# Design review: a minibinder for SdhE

The target is the FAD assembly factor SdhE from Gammaproteobacteria.

Target sequence: MREMREMREQREDDRQYDRVLWRSRRGMLELDLVLVDFARARYALLPCVEQAAYRGLLDQDDWTVWDWLQRRATPPAAYAAIVESIVAFVADGVHQRRE

Starting binder sequence: SLSFADEIIRLRDEYRSEAQKELLKKGGLTEEELKKYLELFKEAVLKVYRENKEKEGWKNYSEEEAREMIAIEQRQFTKYFNRLMERLAQ

Modelled complex:
């Protein structure tokens, strides 16, 4: 019984991850280069509260998210930490801006 | 072969591109015009889903799940254009 519940919870986590990857593909080149790579590299390793913040970030419009990532606007407190995590990921150079 | 998610994204980008061209040509979109693009997108996705639902990998998506994914994309599409029009009005 516990093993079956744990398997279902793992399958649910895999489905959540797949949806996060789909939701990270925004159709804005600059966002896609950042968000897709971040989601692949970091999402599964984030604490649950930061995973929820990322999913909430994906509910925001593309222009708002881009303004936060470019520091043209201050994100709400709920998103401040996840935005800093994404900016740090880009600054670490693991994301390639070119092809 | 493309996944269902790949096809939703392709169709979203196609209809978004068409809507953006019209917005730039006319200097804006009305709510009625935007709604027409959203419905055309929805109809196109449902058509592709129904034509391909028996394919391996697509069998995992019920029509209910497909409609949920469409609704999510419609909300994002709407937010994209509302924000774009706000920025252009500045």
């Amino acid at each position: 019984m516990r093993e079956m519940r744990e398997m279902r919870e793992q399958r649910e986590d895999d489905r959540q991850y797949d949806r996060v990857l789909w939701r990270s593909r925004r159709g804005m080149l600059e966002l896609d280069l950042v968000l897709v790579d971040f989601a692949r590299a970091r999402y599964a390793l984030l604490p649950c509260v930061e995973q929820a913040a990322y999913r909430g970030l994906l509910d925001q419009d593309d222009w708002t998210v881009w303004d936060w990532l470019q520091r043209r606007a201050t994100p709400p407190a709920a998103y401040a930490a996840i935005v800093e995590s994404i900016v740090a990921f880009v600054a670490d150079g693991v994301h390639q801006r070119r092809e | 072969s493309l996944s269902f998610a790949d096809e939703i994204i392709r169709l979203r980008d196609e209809y978004r591109s068409e809507a953006q061209k019209e917005l730039l040509k006319k200097g804006g979109l009305t709510e009625e015009e935007l709604k027409k693009y959203l419905e055309l997108f929805k109809e196109a996705v449902l058509k592709v889903y129904r034509e391909n639902k028996e394919k391996e990998g697509w069998k995992n998506y019920s029509e209910e799940e497909a409609r949920e994914m469409i609704a999510i994309e419609q909300r994002q599409f709407t937010k994209y254009f509302n924000r774009l029009m706000e920025r252009l009005a500045q």

All structures and binding effects described here are computed, and none has been measured.

Design 1. Ile9Asp changes a residue in the binder's first helix that packs against target Trp22 and Arg25. Predicted target engagement falls far below the baseline, the best design so far. The variant finds no reliable pose, probably because a short, charged side chain cannot replace isoleucine's nonpolar surface against the tryptophan.

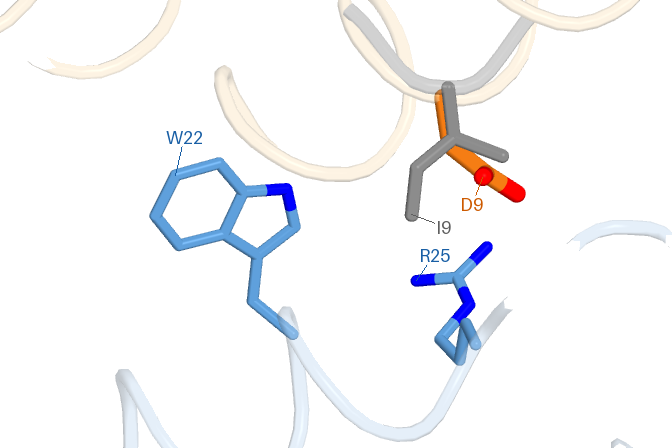
Ile9Asp overlaid on the earlier pose, with the old side chain gray, the new one orange, and target Trp22 and Arg25 blue. Throughout, dashed lines are the polar contacts of just the one model drawn; the description keeps to bonds found in a majority of the models.

Design 2. Val48Ala trims a second-helix residue that has no steady contact with the target. With this mutation, predicted binding goes up, and it joins the baseline. Alanine makes no steady contact either, so the interface does not explain the gain. Its greater helix propensity may play a part.

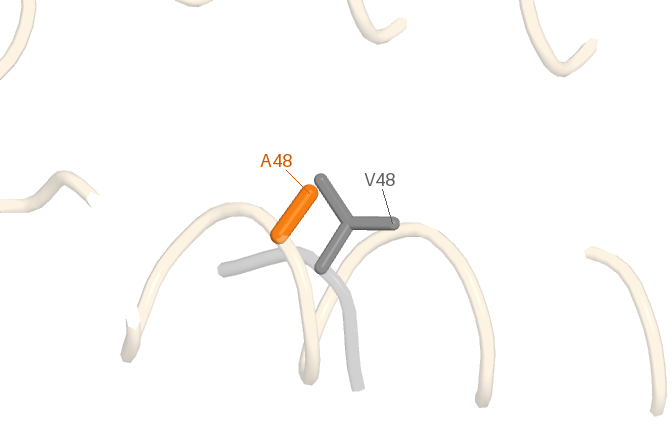
Val48Ala, with no target residue near enough to draw.

Design 3. Arg83Gln, in the third helix, replaces a side chain that packs on target Trp63 and forms a salt bridge with target Asp67. The result is much weaker predicted binding. Glutamine still lies against Trp63, but the salt bridge is gone, as is the backbone hydrogen bond from binder Tyr80 to Trp63. This acidic part of the target seems to favor a long, positive side chain.

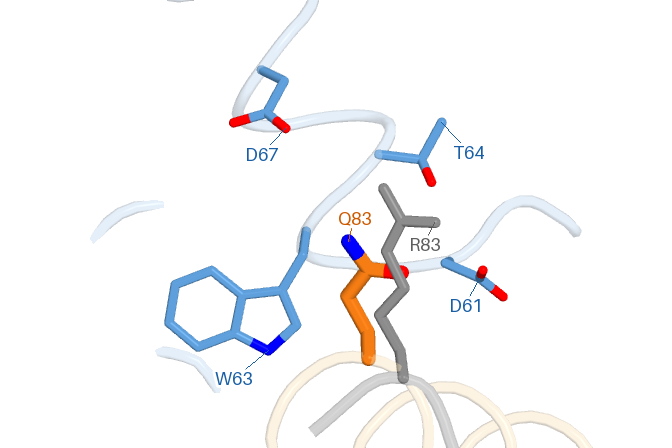
Arg83Gln with target Asp61, Trp63, Thr64 and Asp67.

Design 4. Ile8Trp, Ile9Asp, Arg12Trp and Glu73Val come together. Binder Ile8 grazes target Trp22, Ile9 packs on Trp22 and Arg25, Arg12 hydrogen-bonds to the Arg25 backbone and rests on Arg26, and Glu73 both packs on and hydrogen-bonds to Trp22. This form is predicted to grip the target far less tightly and has no dependable pose. Ile9Asp causes a large loss alone, so little can be learned about the other mutations.

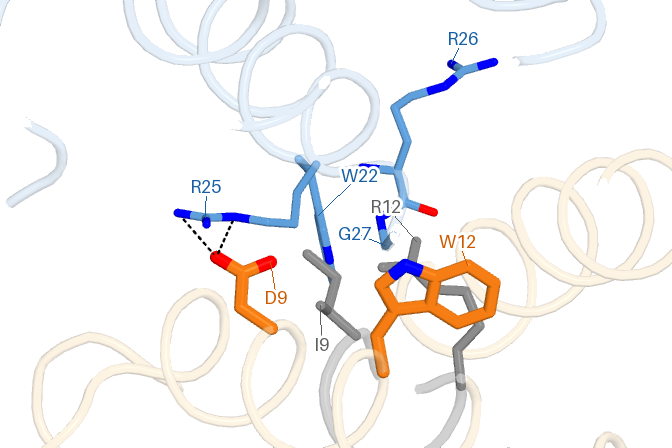
Arg12Trp and Ile9Asp with target Trp22, Arg25, Arg26 and Gly27.

Design 5. Glu65Asp, Glu68Asp, Glu73Lys and Gln76Val all fall in the third helix. Binder Glu65 and Glu68 form salt bridges with target Arg15 and Arg19, Glu73 hydrogen-bonds to Trp22, and Gln76 brushes Arg23, Arg26 and the stretch from Leu58 to Asp62. For predicted binding, the set is highly detrimental, and no convincing complex forms. Shorter acids and a new positive charge may suit this arginine-rich helix poorly, but no mutation is isolated.

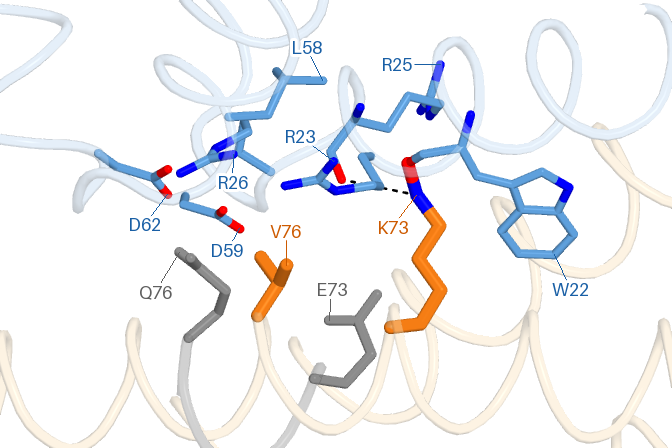
Gln76Val and Glu73Lys with target Trp22, Arg23, Arg25, Arg26, Leu58, Asp59 and Asp62.

Design 6. Phe77Met alters a third-helix residue with no lasting target contact. Modelled engagement improves, and the mutation is carried forward. Methionine also stays off the target, and binder Arg16 stops packing on target Gly27, so the contacts offer no reason for the gain. The more flexible side chain might help the binder's own helices settle.

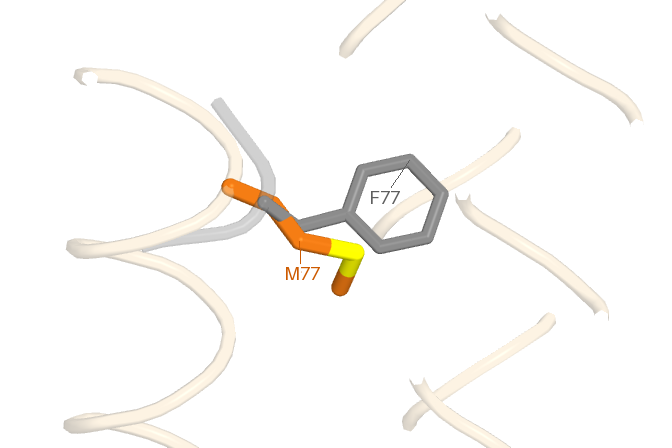
Phe77Met, with no target residue within drawing range.

Design 7. Asp6Lys reverses the charge of a first-helix residue that forms a salt bridge with target Arg25. When it is applied, predicted binding drops sharply, and the binder has no reliable placement. The likely cause is that an attraction to the arginine becomes a repulsion.

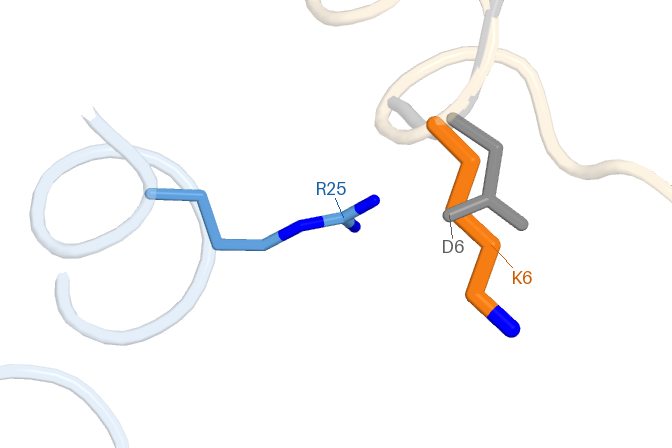
Asp6Lys overlaid on the earlier pose, beside target Arg25.

Design 8. Glu68Gln, Glu73Asp, Gln76Arg and Leu84Thr span the third helix. Binder Glu68 pairs with target Arg19, Glu73 hydrogen-bonds to Trp22, Gln76 hydrogen-bonds to the Gln60 backbone, and Leu84 packs on Trp63. Together the mutations produce much weaker computed binding, with no trustworthy pose. Contacts with both tryptophans are put at risk, though the loss cannot be assigned to any one change.

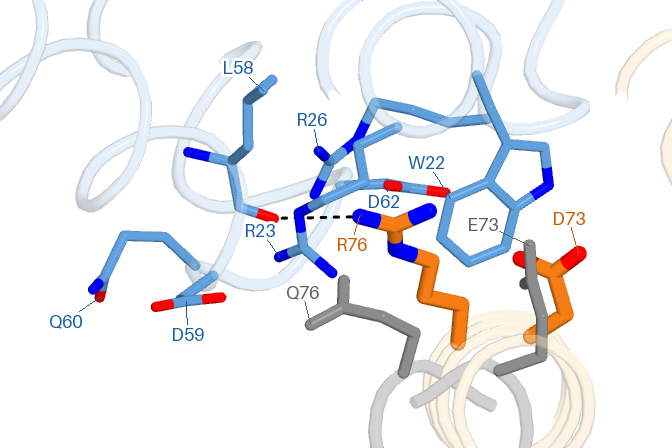
Gln76Arg and Glu73Asp with target Trp22, Arg23, Arg26, Leu58, Asp59, Gln60 and Asp62.

Design 9. Tyr80Phe removes the hydroxyl from a third-helix residue that packs on target Asp62 and Trp63 and makes a backbone hydrogen bond to Trp63. This form is expected to grip about as tightly as the baseline, which keeps tyrosine. Phenylalanine retains both interactions with Trp63 and gives up the Asp62 packing, suggesting that the hydroxyl contributes little.

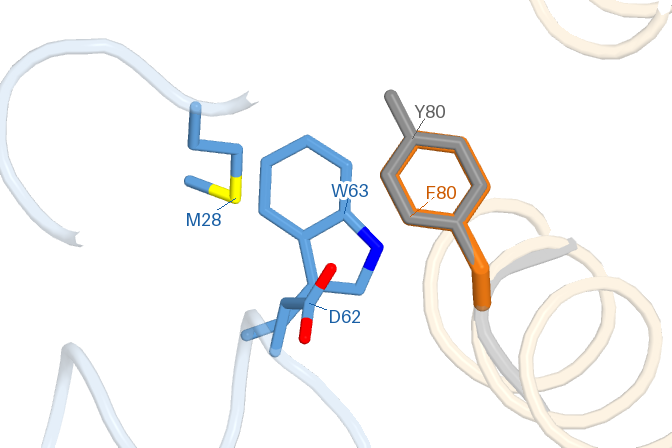
Tyr80Phe with target Met28, Asp62 and Trp63.

Design 10. Glu68Asp, Met69Ile, Lys79Tyr and Tyr80Val are combined. Binder Glu68 pairs with target Arg19, Met69 packs on Trp22, Lys79 hydrogen-bonds to the Asp59 backbone and lies against Asp61, and Tyr80 sits on Asp62 and Trp63. The combination is very harmful to predicted binding and leaves the pose unresolved. Losing a positive charge by the acidic loop and the ring at position 80 could both matter, as could adding β-branched residues to a helix.

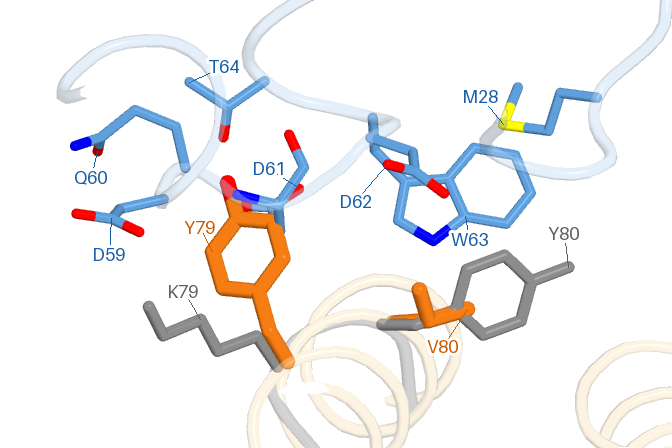
Lys79Tyr and Tyr80Val overlaid on the earlier pose, with target Met28 and Asp59 through Thr64.

Design 11. Arg16Trp replaces a first-helix residue that hydrogen-bonds to the backbone of target Arg26 and Gly27 and forms a salt bridge with Asp62. Predicted engagement is greatly reduced, and no credible pose emerges. A bulky, neutral ring probably cannot stand in for a flexible cation that serves both the loop backbone and the acid.

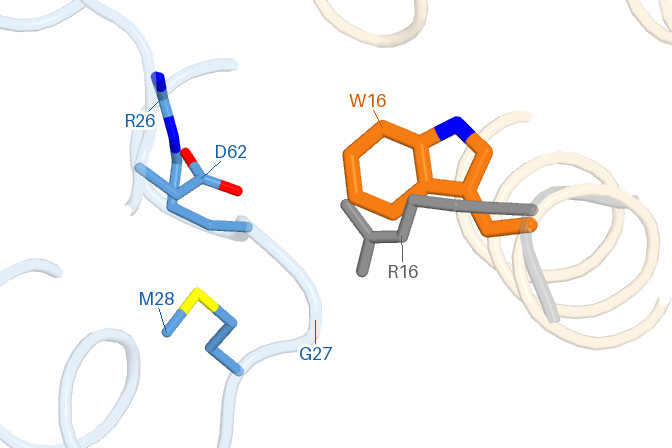
Arg16Trp overlaid on the earlier pose, with target Arg26, Gly27, Met28 and Asp62.

Design 12. Tyr80Leu puts an aliphatic side chain where the binder's ring packs on target Asp62 and Trp63. With it, modelled binding goes down steeply. Leucine only skims Trp63. Binder Arg16 loses its bonds to target Gly27 and Asp62, and binder Gln76 shifts its hydrogen bond from the target's Gln60 backbone to that of Leu58. Since phenylalanine is tolerated, an aromatic ring appears to hold this region in place.

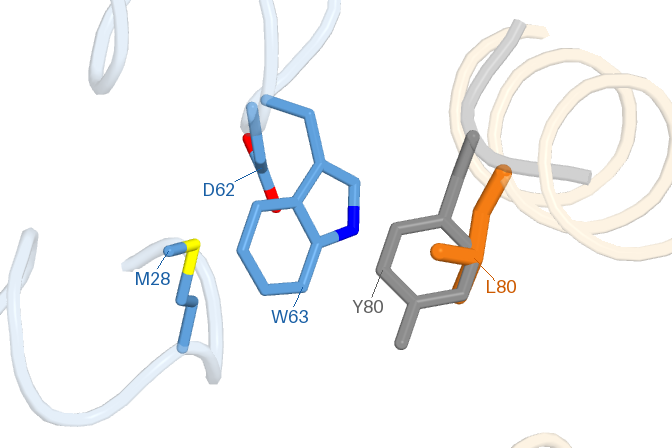
Tyr80Leu with target Met28, Asp62 and Trp63.

Design 13. Ala5Pro and Arg16Lys in the first helix accompany Glu32Ala and Leu40Lys in the second. Of the old residues, only Arg16 has steady contacts in the baseline, with target Arg26, Gly27 and Asp62. The set yields tighter predicted binding and becomes the baseline. Binder Pro5 packs on target Trp22, Lys16 keeps the arginine's backbone hydrogen bonds and salt bridge, and Ala32 and Lys40 make no steady contact. Proline is often tolerated near the start of a helix, and its packing may help, but the credit cannot be divided.

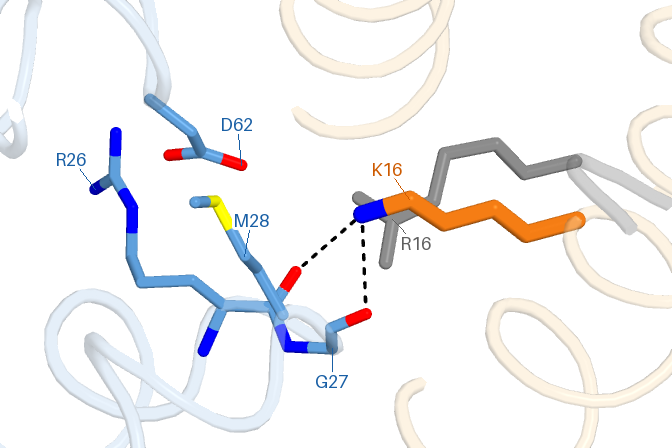
Arg16Lys with target Arg26, Gly27, Met28 and Asp62.

Design 14. Glu68Ser shortens the third-helix residue that forms a salt bridge with target Arg19. The serine form is predicted to hold the target about as well, and glutamate stays. Serine has no steady contact, so the bridge seems dispensable. This also suggests that position 68 is not the main cause of the losses in designs 5, 8 and 10.

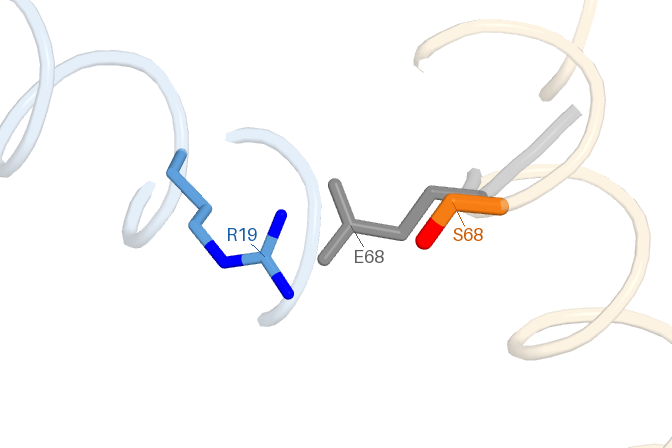
Glu68Ser beside target Arg19.

Design 15. Asp13Ser changes a first-helix residue that only lightly touches target Gly27. The mutation is detrimental to predicted binding. Serine makes no steady contact, and binder Arg83 loses the salt bridge it forms with target Asp61 in this baseline. Asp13 may support the interface indirectly, though the contacts do not show how.

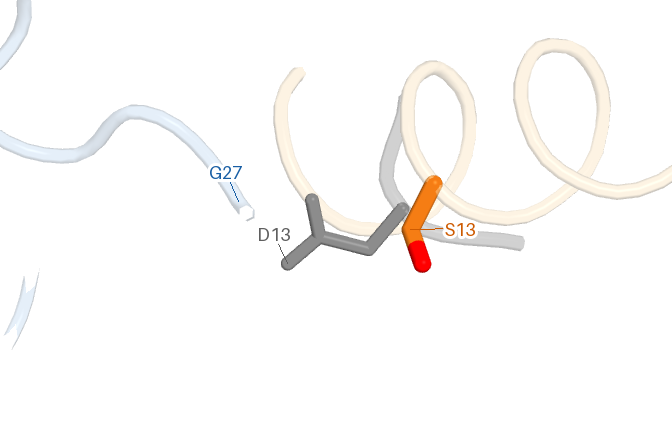
Asp13Ser beside target Gly27.

Design 16. Arg83Met replaces the binder side chain that packs on target Asp61 and Trp63 and pairs with Asp61. Computed engagement is lower than the baseline's. Methionine keeps only the Trp63 packing. As with glutamine, covering the tryptophan appears insufficient without a charge for the nearby aspartates.

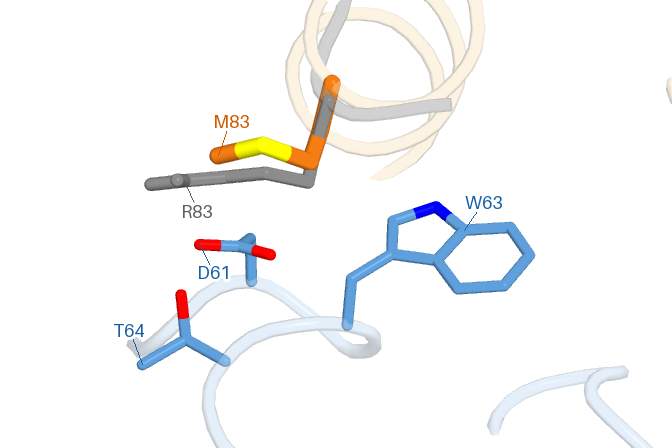
Arg83Met with target Asp61, Trp63 and Thr64.

Design 17. Lys35Gln neutralizes a second-helix residue with no steady target contact. Predicted binding stays essentially flat, and the mutation is not kept. Glutamine is also clear of the target, which fits the lack of effect.

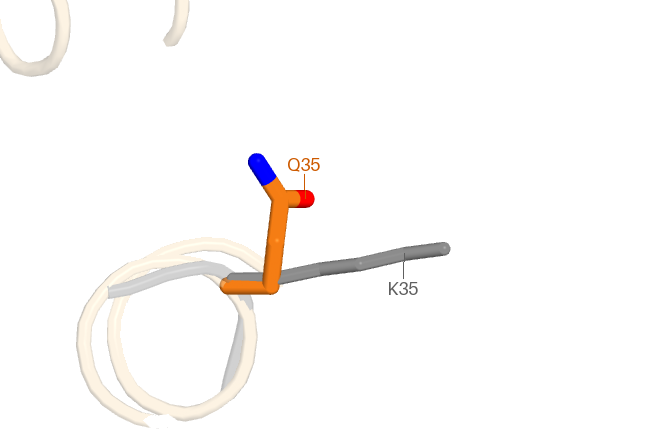
Lys35Gln, with no target residue close enough to show.

Design 18. Arg12Asp, Asp13Thr, Glu68Asp and Lys79Arg come together. Binder Arg12 hydrogen-bonds to the target's Arg25 backbone and packs on Arg26, Asp13 grazes Gly27, Glu68 pairs with Arg19, and Lys79 engages Asp59 and Asp61. The outcome is far weaker predicted binding, without a settled pose. Aspartate at position 12 lacks arginine's reach and hydrogen-bond donors, and replacing Asp13 is already costly in design 15, but the individual effects remain unseparated.

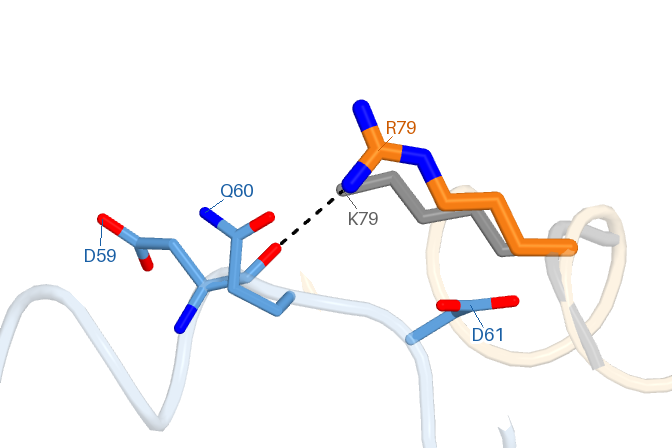
Lys79Arg with target Asp59, Gln60 and Asp61.

The best overall is design 13, which carries Ala5Pro, Arg16Lys, Glu32Ala, Leu40Lys, Val48Ala and Phe77Met. It is predicted to bind far better than the starting binder, with a confidently modelled interface.

Final binder sequence: SLSFPDEIIRLRDEYKSEAQKELLKKGGLTEAELKKYLEKFKEAVLKAYRENKEKEGWKNYSEEEAREMIAIEQRQMTKYFNRLMERLAQ

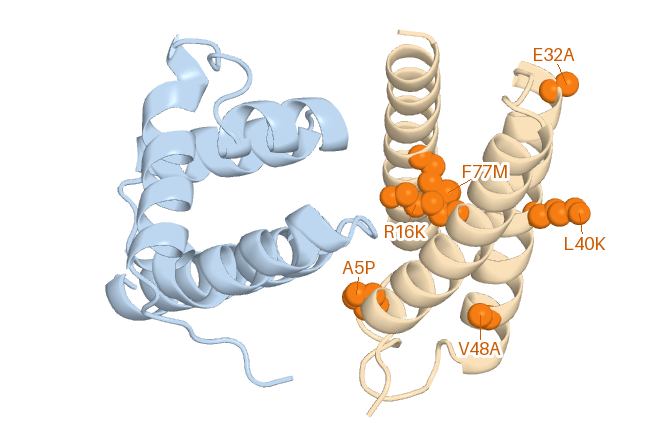
The final complex, with the target pale blue, the binder pale orange and side chains that differ from the start as orange spheres.

The predictions favor a binder that covers the target's Trp22 and Trp63 and matches the charges around them. At Trp22, they favor nonpolar packing from binder Ile9, with an acid at position 6 for target Arg25. Binder Pro5, Met69, Ile72 and Glu73 also lie against Trp22, although none is tested alone. At Trp63, they favor an aromatic ring at binder position 80 and arginine at 83, accompanied by Leu84 and Arg87.

Between the tryptophans, binder position 16 is best served by lysine or arginine, which reaches both the target's Arg26–Gly27 backbone and Asp62. Binder Arg12, Gln76 and Lys79 add hydrogen bonds to the target's loop backbones, and Asp13 is worth keeping despite its light contact. The salt bridge from binder Glu68 appears optional, and positions off the interface, such as 48 and 77, can offer predicted gains. The changes to avoid are an acid at binder position 9, a positive charge at 6, a bulky neutral ring at 16, loss of the ring at 80 and loss of the charge at 83.